The target is a DUF190 domain-containing protein.

Target sequence: MKVETQGVLLRMFIGESDQYRGMPLYHAIVLKIRELGMSGATVLRGVEGFGAHSRIHTANILRLSQDLPIVIEVIDTEERIRRLVEYLDRMVPEGLLMTVEGVRIIRYARTPGEGKGTPGQEKG

Starting minibinder sequence: SSDEIRINIYFFENKILIRIIAEEMTEEARKFIRKFIKLLRKELEGELKIEDIEQNGNTIIVIFVRKN

Predicted complex (target, then binder):
Amino acid sequence: MKVETQGVLLRMFIGESDQYRGMPLYHAIVLKIRELGMSGATVLRGVEGFGAHSRIHTANILRLSQDLPIVIEVIDTEERIRRLVEYLDRMVPEGLLMTVEGVRIIRYARTPGEGKGTPGQEKG
Amino acid sequence: SSDEIRINIYFFENKILIRIIAEEMTEEARKFIRKFIKLLRKELEGELKIEDIEQNGNTIIVIFVRKN
């Protein structure tokens, strides 16, 4: 069975040396994502073709050019992404570079009860 | 590039599965990966423990499971 839903992809661009309360900022964000009950995250380091030398030469990225950027990607419902963004605004009051995209989430789920194998005979 | 690292993190009710893929397992990649796992372990130590760490080439799989 194919299940399609609408969701949001959030990308966060973080300097490897950025800190939050004594830990790397990227680590604090991963922990917050878990705390909010979200399904997971992808952390990218050393981005080829994605570095600060190309499309990410904004004033904020240029000011962080001493560090390789770390990209964190999260896909979830619009509501959970909005909650995460609210926390990120408080964690990084000076502003965190983020991009938001609408995405279609496609999952394949097994139909309950279908495809179960025949129980084997057991001898103890 | 040779220093690219991708970390896929999956949160389940009773475990965290982490798949780390390094384009090349350089000394720099190893340092980052070790730091990442160490800090995560420290922050989760009251709830979860590492059940398994497997490395196959440039892929490392780390599984955290709930403590009883």

Nothing here was measured: all structures and effects on binding are a model's predictions.

## Variant 1

What does E4R+F32L+F36H do to the starting binder, the first parent? Binder E4 grazes target R45 and G46. In helix 1, F32 rests against target E16, Y26, R45 and I70, and F36 against target Y26 and H27.

Prediction: The variant ranks far worse and is dropped. The model cannot place it reliably, perhaps because aromatic packing around target Y26 is lost, though no single mutation is isolated.

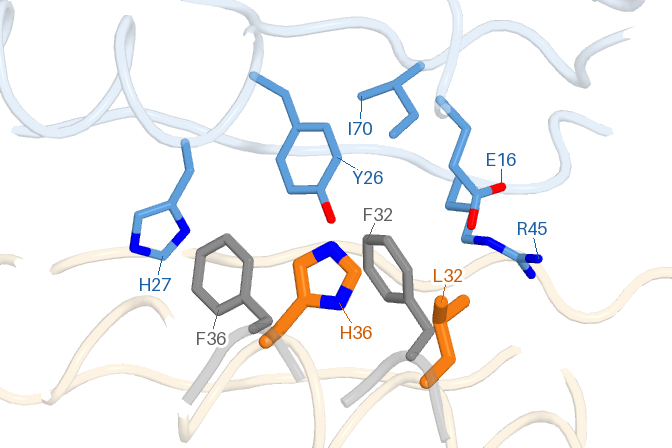
F32L+F36H overlaid on the parent's pose, with old side chains gray, new ones orange, and target E16, Y26, H27, R45 and I70 blue. Each close-up shows one of several predicted models, with close polar atoms joined by dashes; the text goes by what most predictions agree on, which may be fewer bonds.

## Variant 2

What about E4A alone, which trims the loop glutamate that grazes target R45 and G46?

Prediction: It scores above the parent and replaces it. Alanine makes the same faint contacts, so these do not explain the gain.

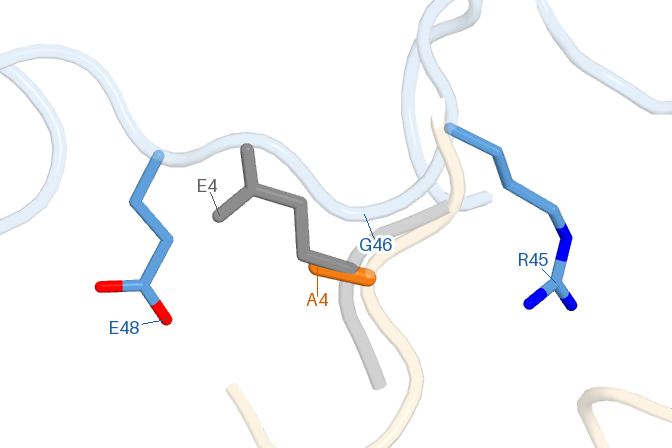
E4A beside target R45, G46 and E48.

## Variant 3

Does S2N matter, at a loop serine with no lasting target contact?

Prediction: The ranking hardly moves, and the parent stays. Asparagine does not engage the target either.

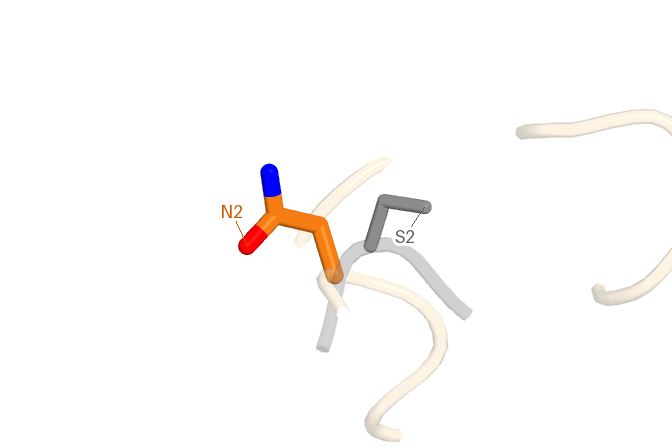
S2N, with no target residue close enough to show.

## Variant 4

How does I5V+I9L+E28S fare? In strand 1, binder I5 lies against target R45 and pairs with its backbone, while I9 touches target V30 and pairs with the backbone of target A41. In helix 1, E28 forms a salt bridge with target R45.

Prediction: This variant ranks better and becomes the parent. V5 keeps both interactions, and L9 keeps its backbone bond while shifting its packing to target A41. S28 hydrogen-bonds to target R45, and binder D3 gains a backbone hydrogen bond to that arginine, while binder L40 loses one to target H27. Smaller side chains around target R45 may let the strand settle more comfortably, but the credit cannot be divided among the mutations.

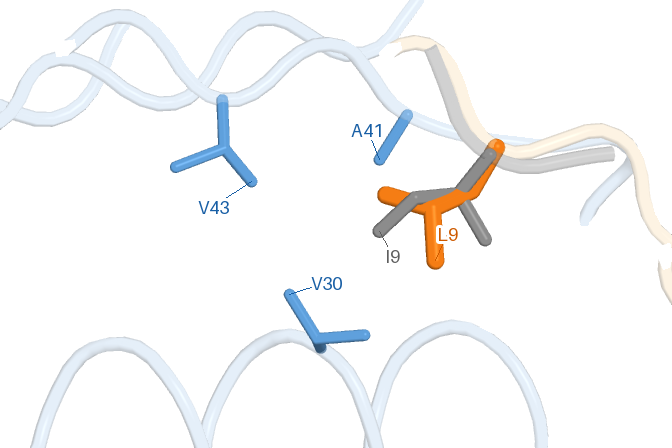
I9L among target V30, A41 and V43.

## Variant 5

What follows from A4R+R19Q+K38R? Binder A4 brushes target R45 and G46, whereas R19 in strand 2 and K38 in helix 1 have no consistent target partner.

Prediction: The mutations are predicted to weaken binding and are not kept. R4 now lies against target G46. Its positive charge may sit poorly near target R45, although the other mutations could also be responsible.

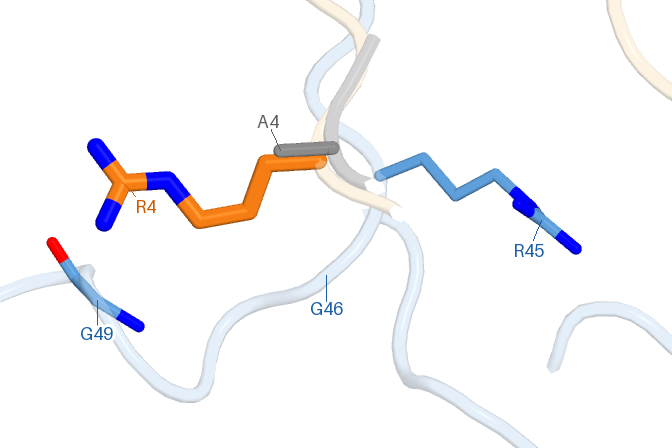
A4R near target R45, G46 and G49.

## Variant 6

Does S2N behave differently in the current parent, where the loop serine still has no regular target contact?

Prediction: Again it scores about level, leaving the parent unchanged. The asparagine finds no steady partner on the target.

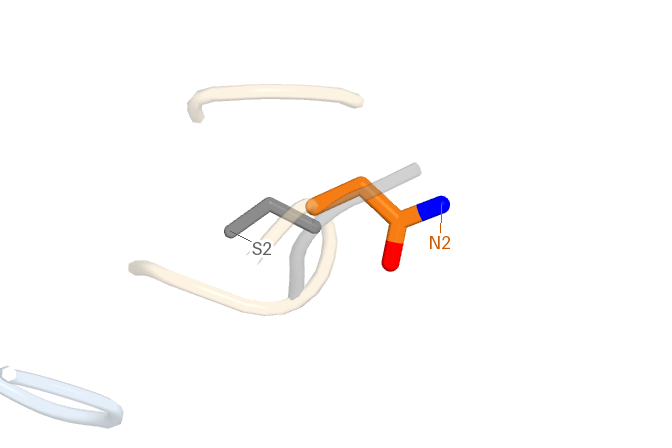
S2N, with no target residue within drawing range.

## Variant 7

What is the effect of F11Y+L39R+E43Q? In strand 1, binder F11 nestles against target I33, R34, S39 and G40 and pairs with the S39 backbone. In helix 1, L39 touches target P24 and H27, with a backbone hydrogen bond to the latter, and E43 touches target L31.

Prediction: By the model, this variant is far less likely to bind, so the parent stands. No dependable binding arrangement emerges. Burying a hydroxyl at position 11 or placing a charge at 39 could be costly.

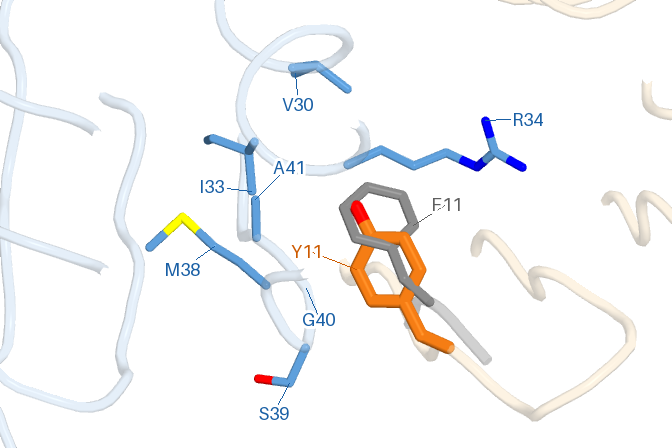
F11Y overlaid on the parent's pose, with target V30, I33, R34 and M38 through A41.

## Variant 8

What happens with G46D, at a binder loop glycine that makes no sustained target contact?

Prediction: It ranks about the same and is not adopted. The aspartate also stays out of the interface. Binder F12 picks up a contact with target P119, without evident benefit.

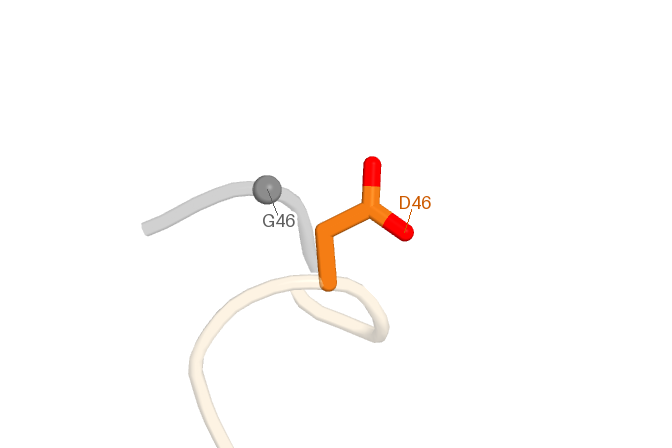
Binder G46D, with no target residue near enough to draw.

## Variant 9

How does L39M compare, replacing the helix 1 leucine that lies against target P24 and H27?

Prediction: Expected binding is essentially unchanged, and leucine stays. Methionine preserves those contacts and reaches target M23, while binder L40 regains its backbone hydrogen bond to target H27. Extra contacts need not improve a design.

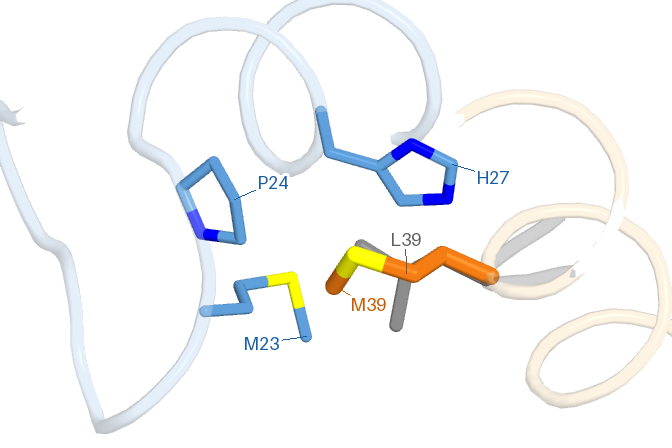
L39M with target M23, P24 and H27.

## Variant 10

And L39Q, which puts a polar side chain where leucine meets target P24 and H27?

Prediction: This too scores close to the parent, which is retained. Glutamine still leans on target H27 but loses the backbone bond to it and the contact with target P24. New interactions of binder F36 and L40 with that histidine may compensate.

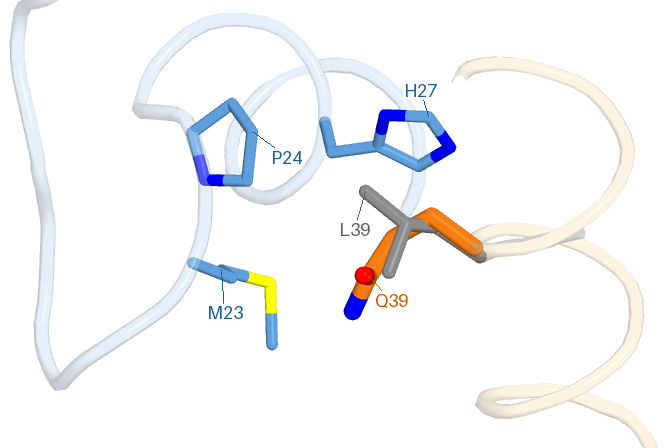
L39Q with target M23, P24 and H27.

## Variant 11

What does E43S do, shortening the helix 1 glutamate that rests on target L31?

Prediction: It is predicted to strengthen binding and is carried forward. Serine keeps the contact with target L31 and adds a hydrogen bond to target H27, while binder F36 now meets target V43. The small hydroxyl side chain may both suit the histidine and let the helix seat better.

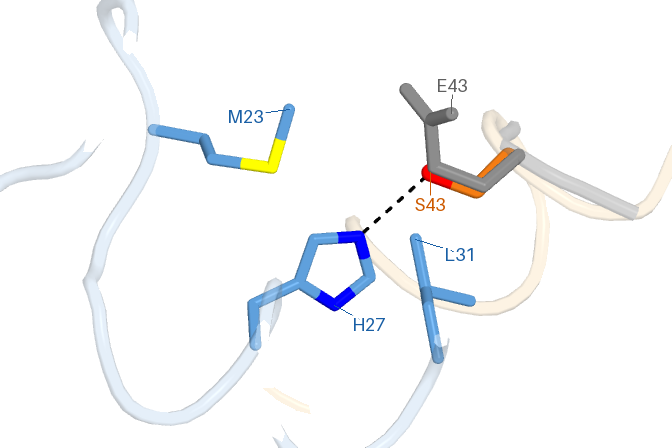
E43S beside target M23, H27 and L31.

## Variant 12

Where does D3N+A4G+I16P rank? In the binder's opening loop, D3 makes a backbone hydrogen bond to target R45, and A4 skims target R45 and G46. In strand 2, I16 presses against target R34.

Prediction: Far below the parent, so it is discarded. N3 and G4 only brush the target, the position 3 hydrogen bond is gone, and P16 loses contact with target R34. Proline lacks a backbone NH and may disrupt the strand, while glycine may loosen the loop.

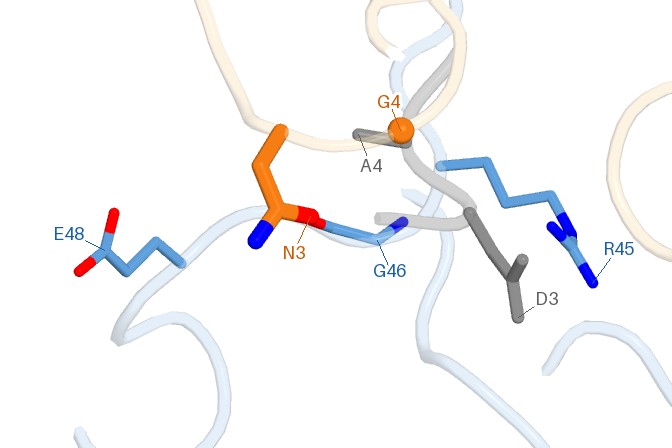
D3N+A4G near target R45, G46 and E48, with the parent overlaid on the variant's pose.

## Variant 13

What comes of N8D+F11Y+L44V? In strand 1, binder N8 hydrogen-bonds to target T42, and F11 sits against target I33, R34, S39 and G40. Binder L44, in helix 1, lightly touches target L31 and R34.

Prediction: The variant ranks far worse, and the parent remains. The model finds no convincing complex. F11Y is shared with variant 7, which casts suspicion on the added hydroxyl without isolating it.

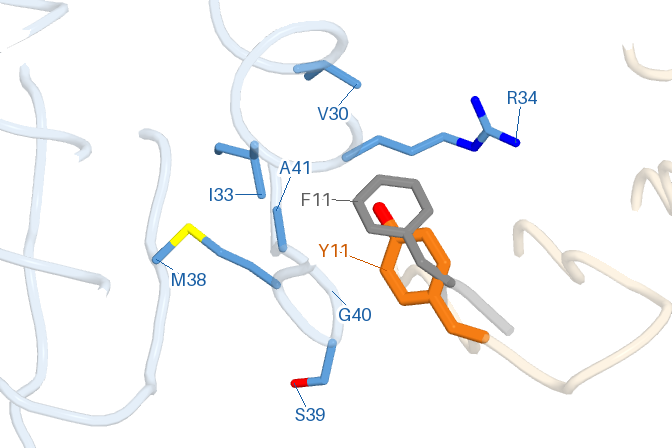
F11Y superimposed on the parent's pose, among target V30, I33, R34 and M38 through A41.

## Variant 14

What if L39N places a short amide at the helix position touching target P24 and H27?

Prediction: There is little difference in rank, and the mutation is not kept. Asparagine holds on to target H27 alone, and binder F36 loses target V43, suggesting that neither lost contact is essential.

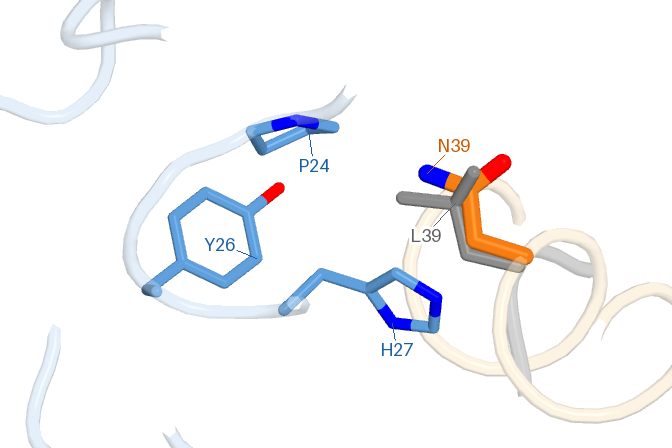
L39N next to target P24, Y26 and H27.

## Variant 15

How does the model respond to L9M+F11E+E47W? In strand 1, binder L9 packs and pairs with target A41, and F11 covers target I33, R34, S39 and G40. Binder loop residue E47 forms a salt bridge with target R34.

Prediction: It scores the variant far below the parent, which stays. No reliable placement is found. Glutamate puts a charge where a nonpolar ring sat, and tryptophan cannot form the salt bridge; either could contribute, as could L9M.

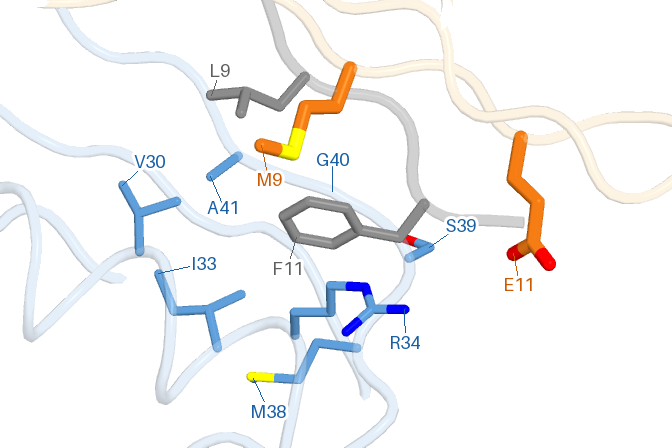
L9M+F11E overlaid on the parent's pose, with target V30, I33, R34 and M38 through A41.

## Variant 16

What does F32Y change, adding a hydroxyl to the helix 1 ring that meets target E16, Y26, R45 and I70?

Prediction: Binding is expected to weaken greatly, so phenylalanine stays. Tyrosine touches the same residues, though binder V5 loses its packing against target R45. The contacts hardly explain so large a drop; the hydroxyl may be crowded or buried without a partner.

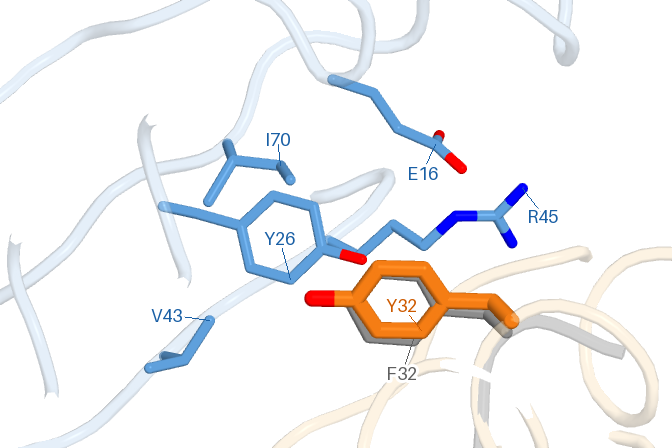
F32Y among target E16, Y26, V43, R45 and I70.

## Variant 17

How about A4K+F32Q+K35P? Binder A4 grazes target R45 and G46. In helix 1, F32 lies against target E16, Y26, R45 and I70, and K35 just reaches target P24 and Y26.

Prediction: The combination ranks far worse and is set aside. Its position on the target is uncertain. Glutamine removes the aromatic surface and proline may kink the helix, but their effects are not separated.

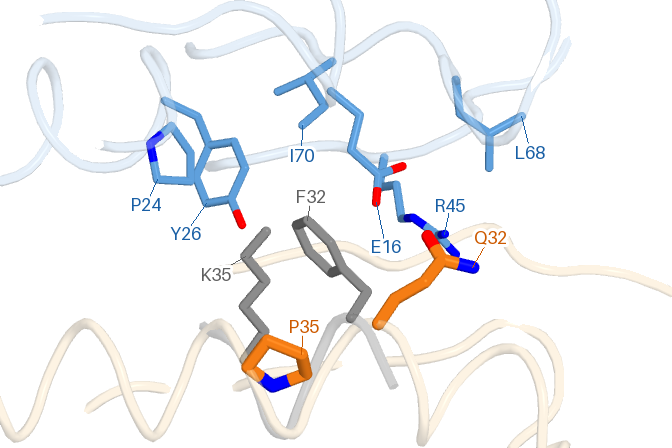
F32Q+K35P overlaid on the parent's pose, with target E16, P24, Y26, R45, L68 and I70.

## Variant 18

What does F32A do alone, replacing the ring beside target E16, Y26, R45 and I70 with a methyl group?

Prediction: The model finds binding far less likely, and the parent is kept. No trustworthy complex results. Alanine probably leaves the site unfilled; together with F32Y, this suggests a need for both bulk and a nonpolar tip.

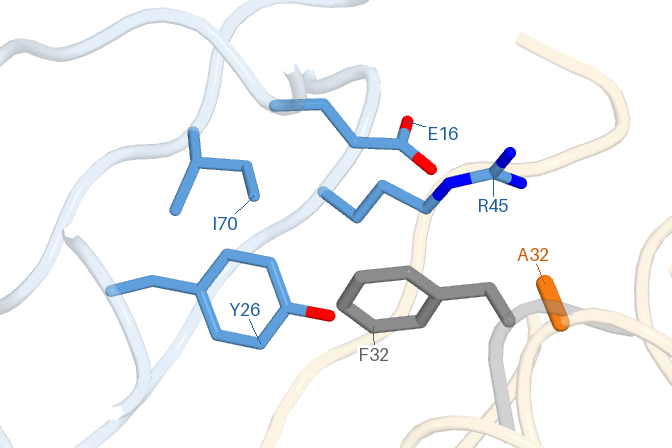
F32A superimposed on the parent's pose, with target E16, Y26, R45 and I70.

## Variant 19

Does L48F make a difference, enlarging a strand 3 leucine that only skims target R34?

Prediction: It ranks about level and is not adopted. Phenylalanine likewise makes only glancing contact. Binder L44 takes over from binder I16 against target R34, possibly an even trade.

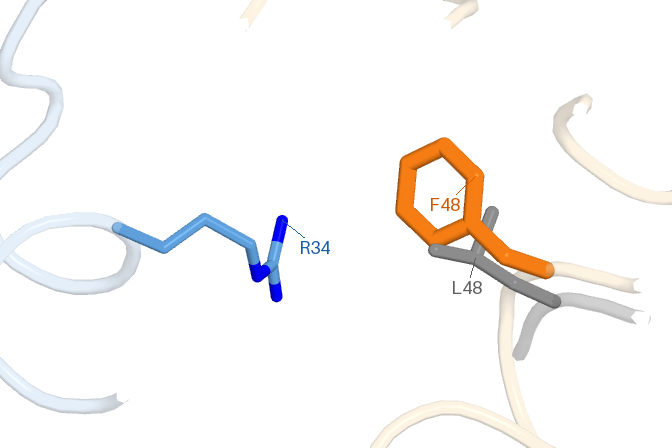
L48F near target R34.

## What this target wants

The best design is variant 11, which carries E4A+I5V+I9L+E28S+E43S. It ranks far better than the start, and its interface is predicted with confidence.

Final sequence: SSDAVRINLYFFENKILIRIIAEEMTESARKFIRKFIKLLRKSLEGELKIEDIEQNGNTIIVIFVRKN

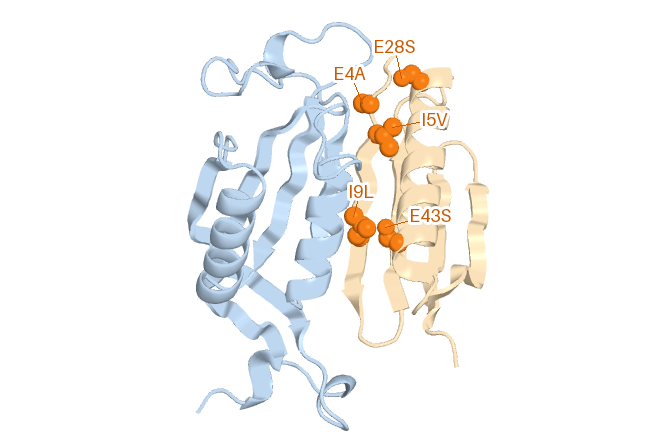
The final complex, with the target pale blue, the binder pale orange and side chains that differ from the start as orange spheres.

The predictions favor a binder strand that pairs with the target's own: binder V5, I7, L9 and F11 make backbone hydrogen bonds to target R45, V43, A41 and S39, respectively. Helix 1 adds packing around target Y26, H27 and L31.

The clearest side-chain preference is for phenylalanine at binder position 32, where tyrosine and alanine each rank far worse. Keeping binder F11 and F36 also looks favorable, as does keeping I16 and E47 against target R34, although these are changed only alongside other mutations.

The model prefers small residues to glutamate at binder positions 4 and 43: alanine in the loop, and serine where it can hydrogen-bond to target H27. Binder V5, L9 and S28 are favored as a group. Position 39 accepts leucine, methionine, glutamine or asparagine about equally, and the mutations tried at 2, 46 and 48 make little difference.

The predictions argue against shrinking binder F32 or making it polar. Less certainly, they argue against a hydroxyl or charge at position 11, a positive charge at 4, and proline within strand 2 or helix 1.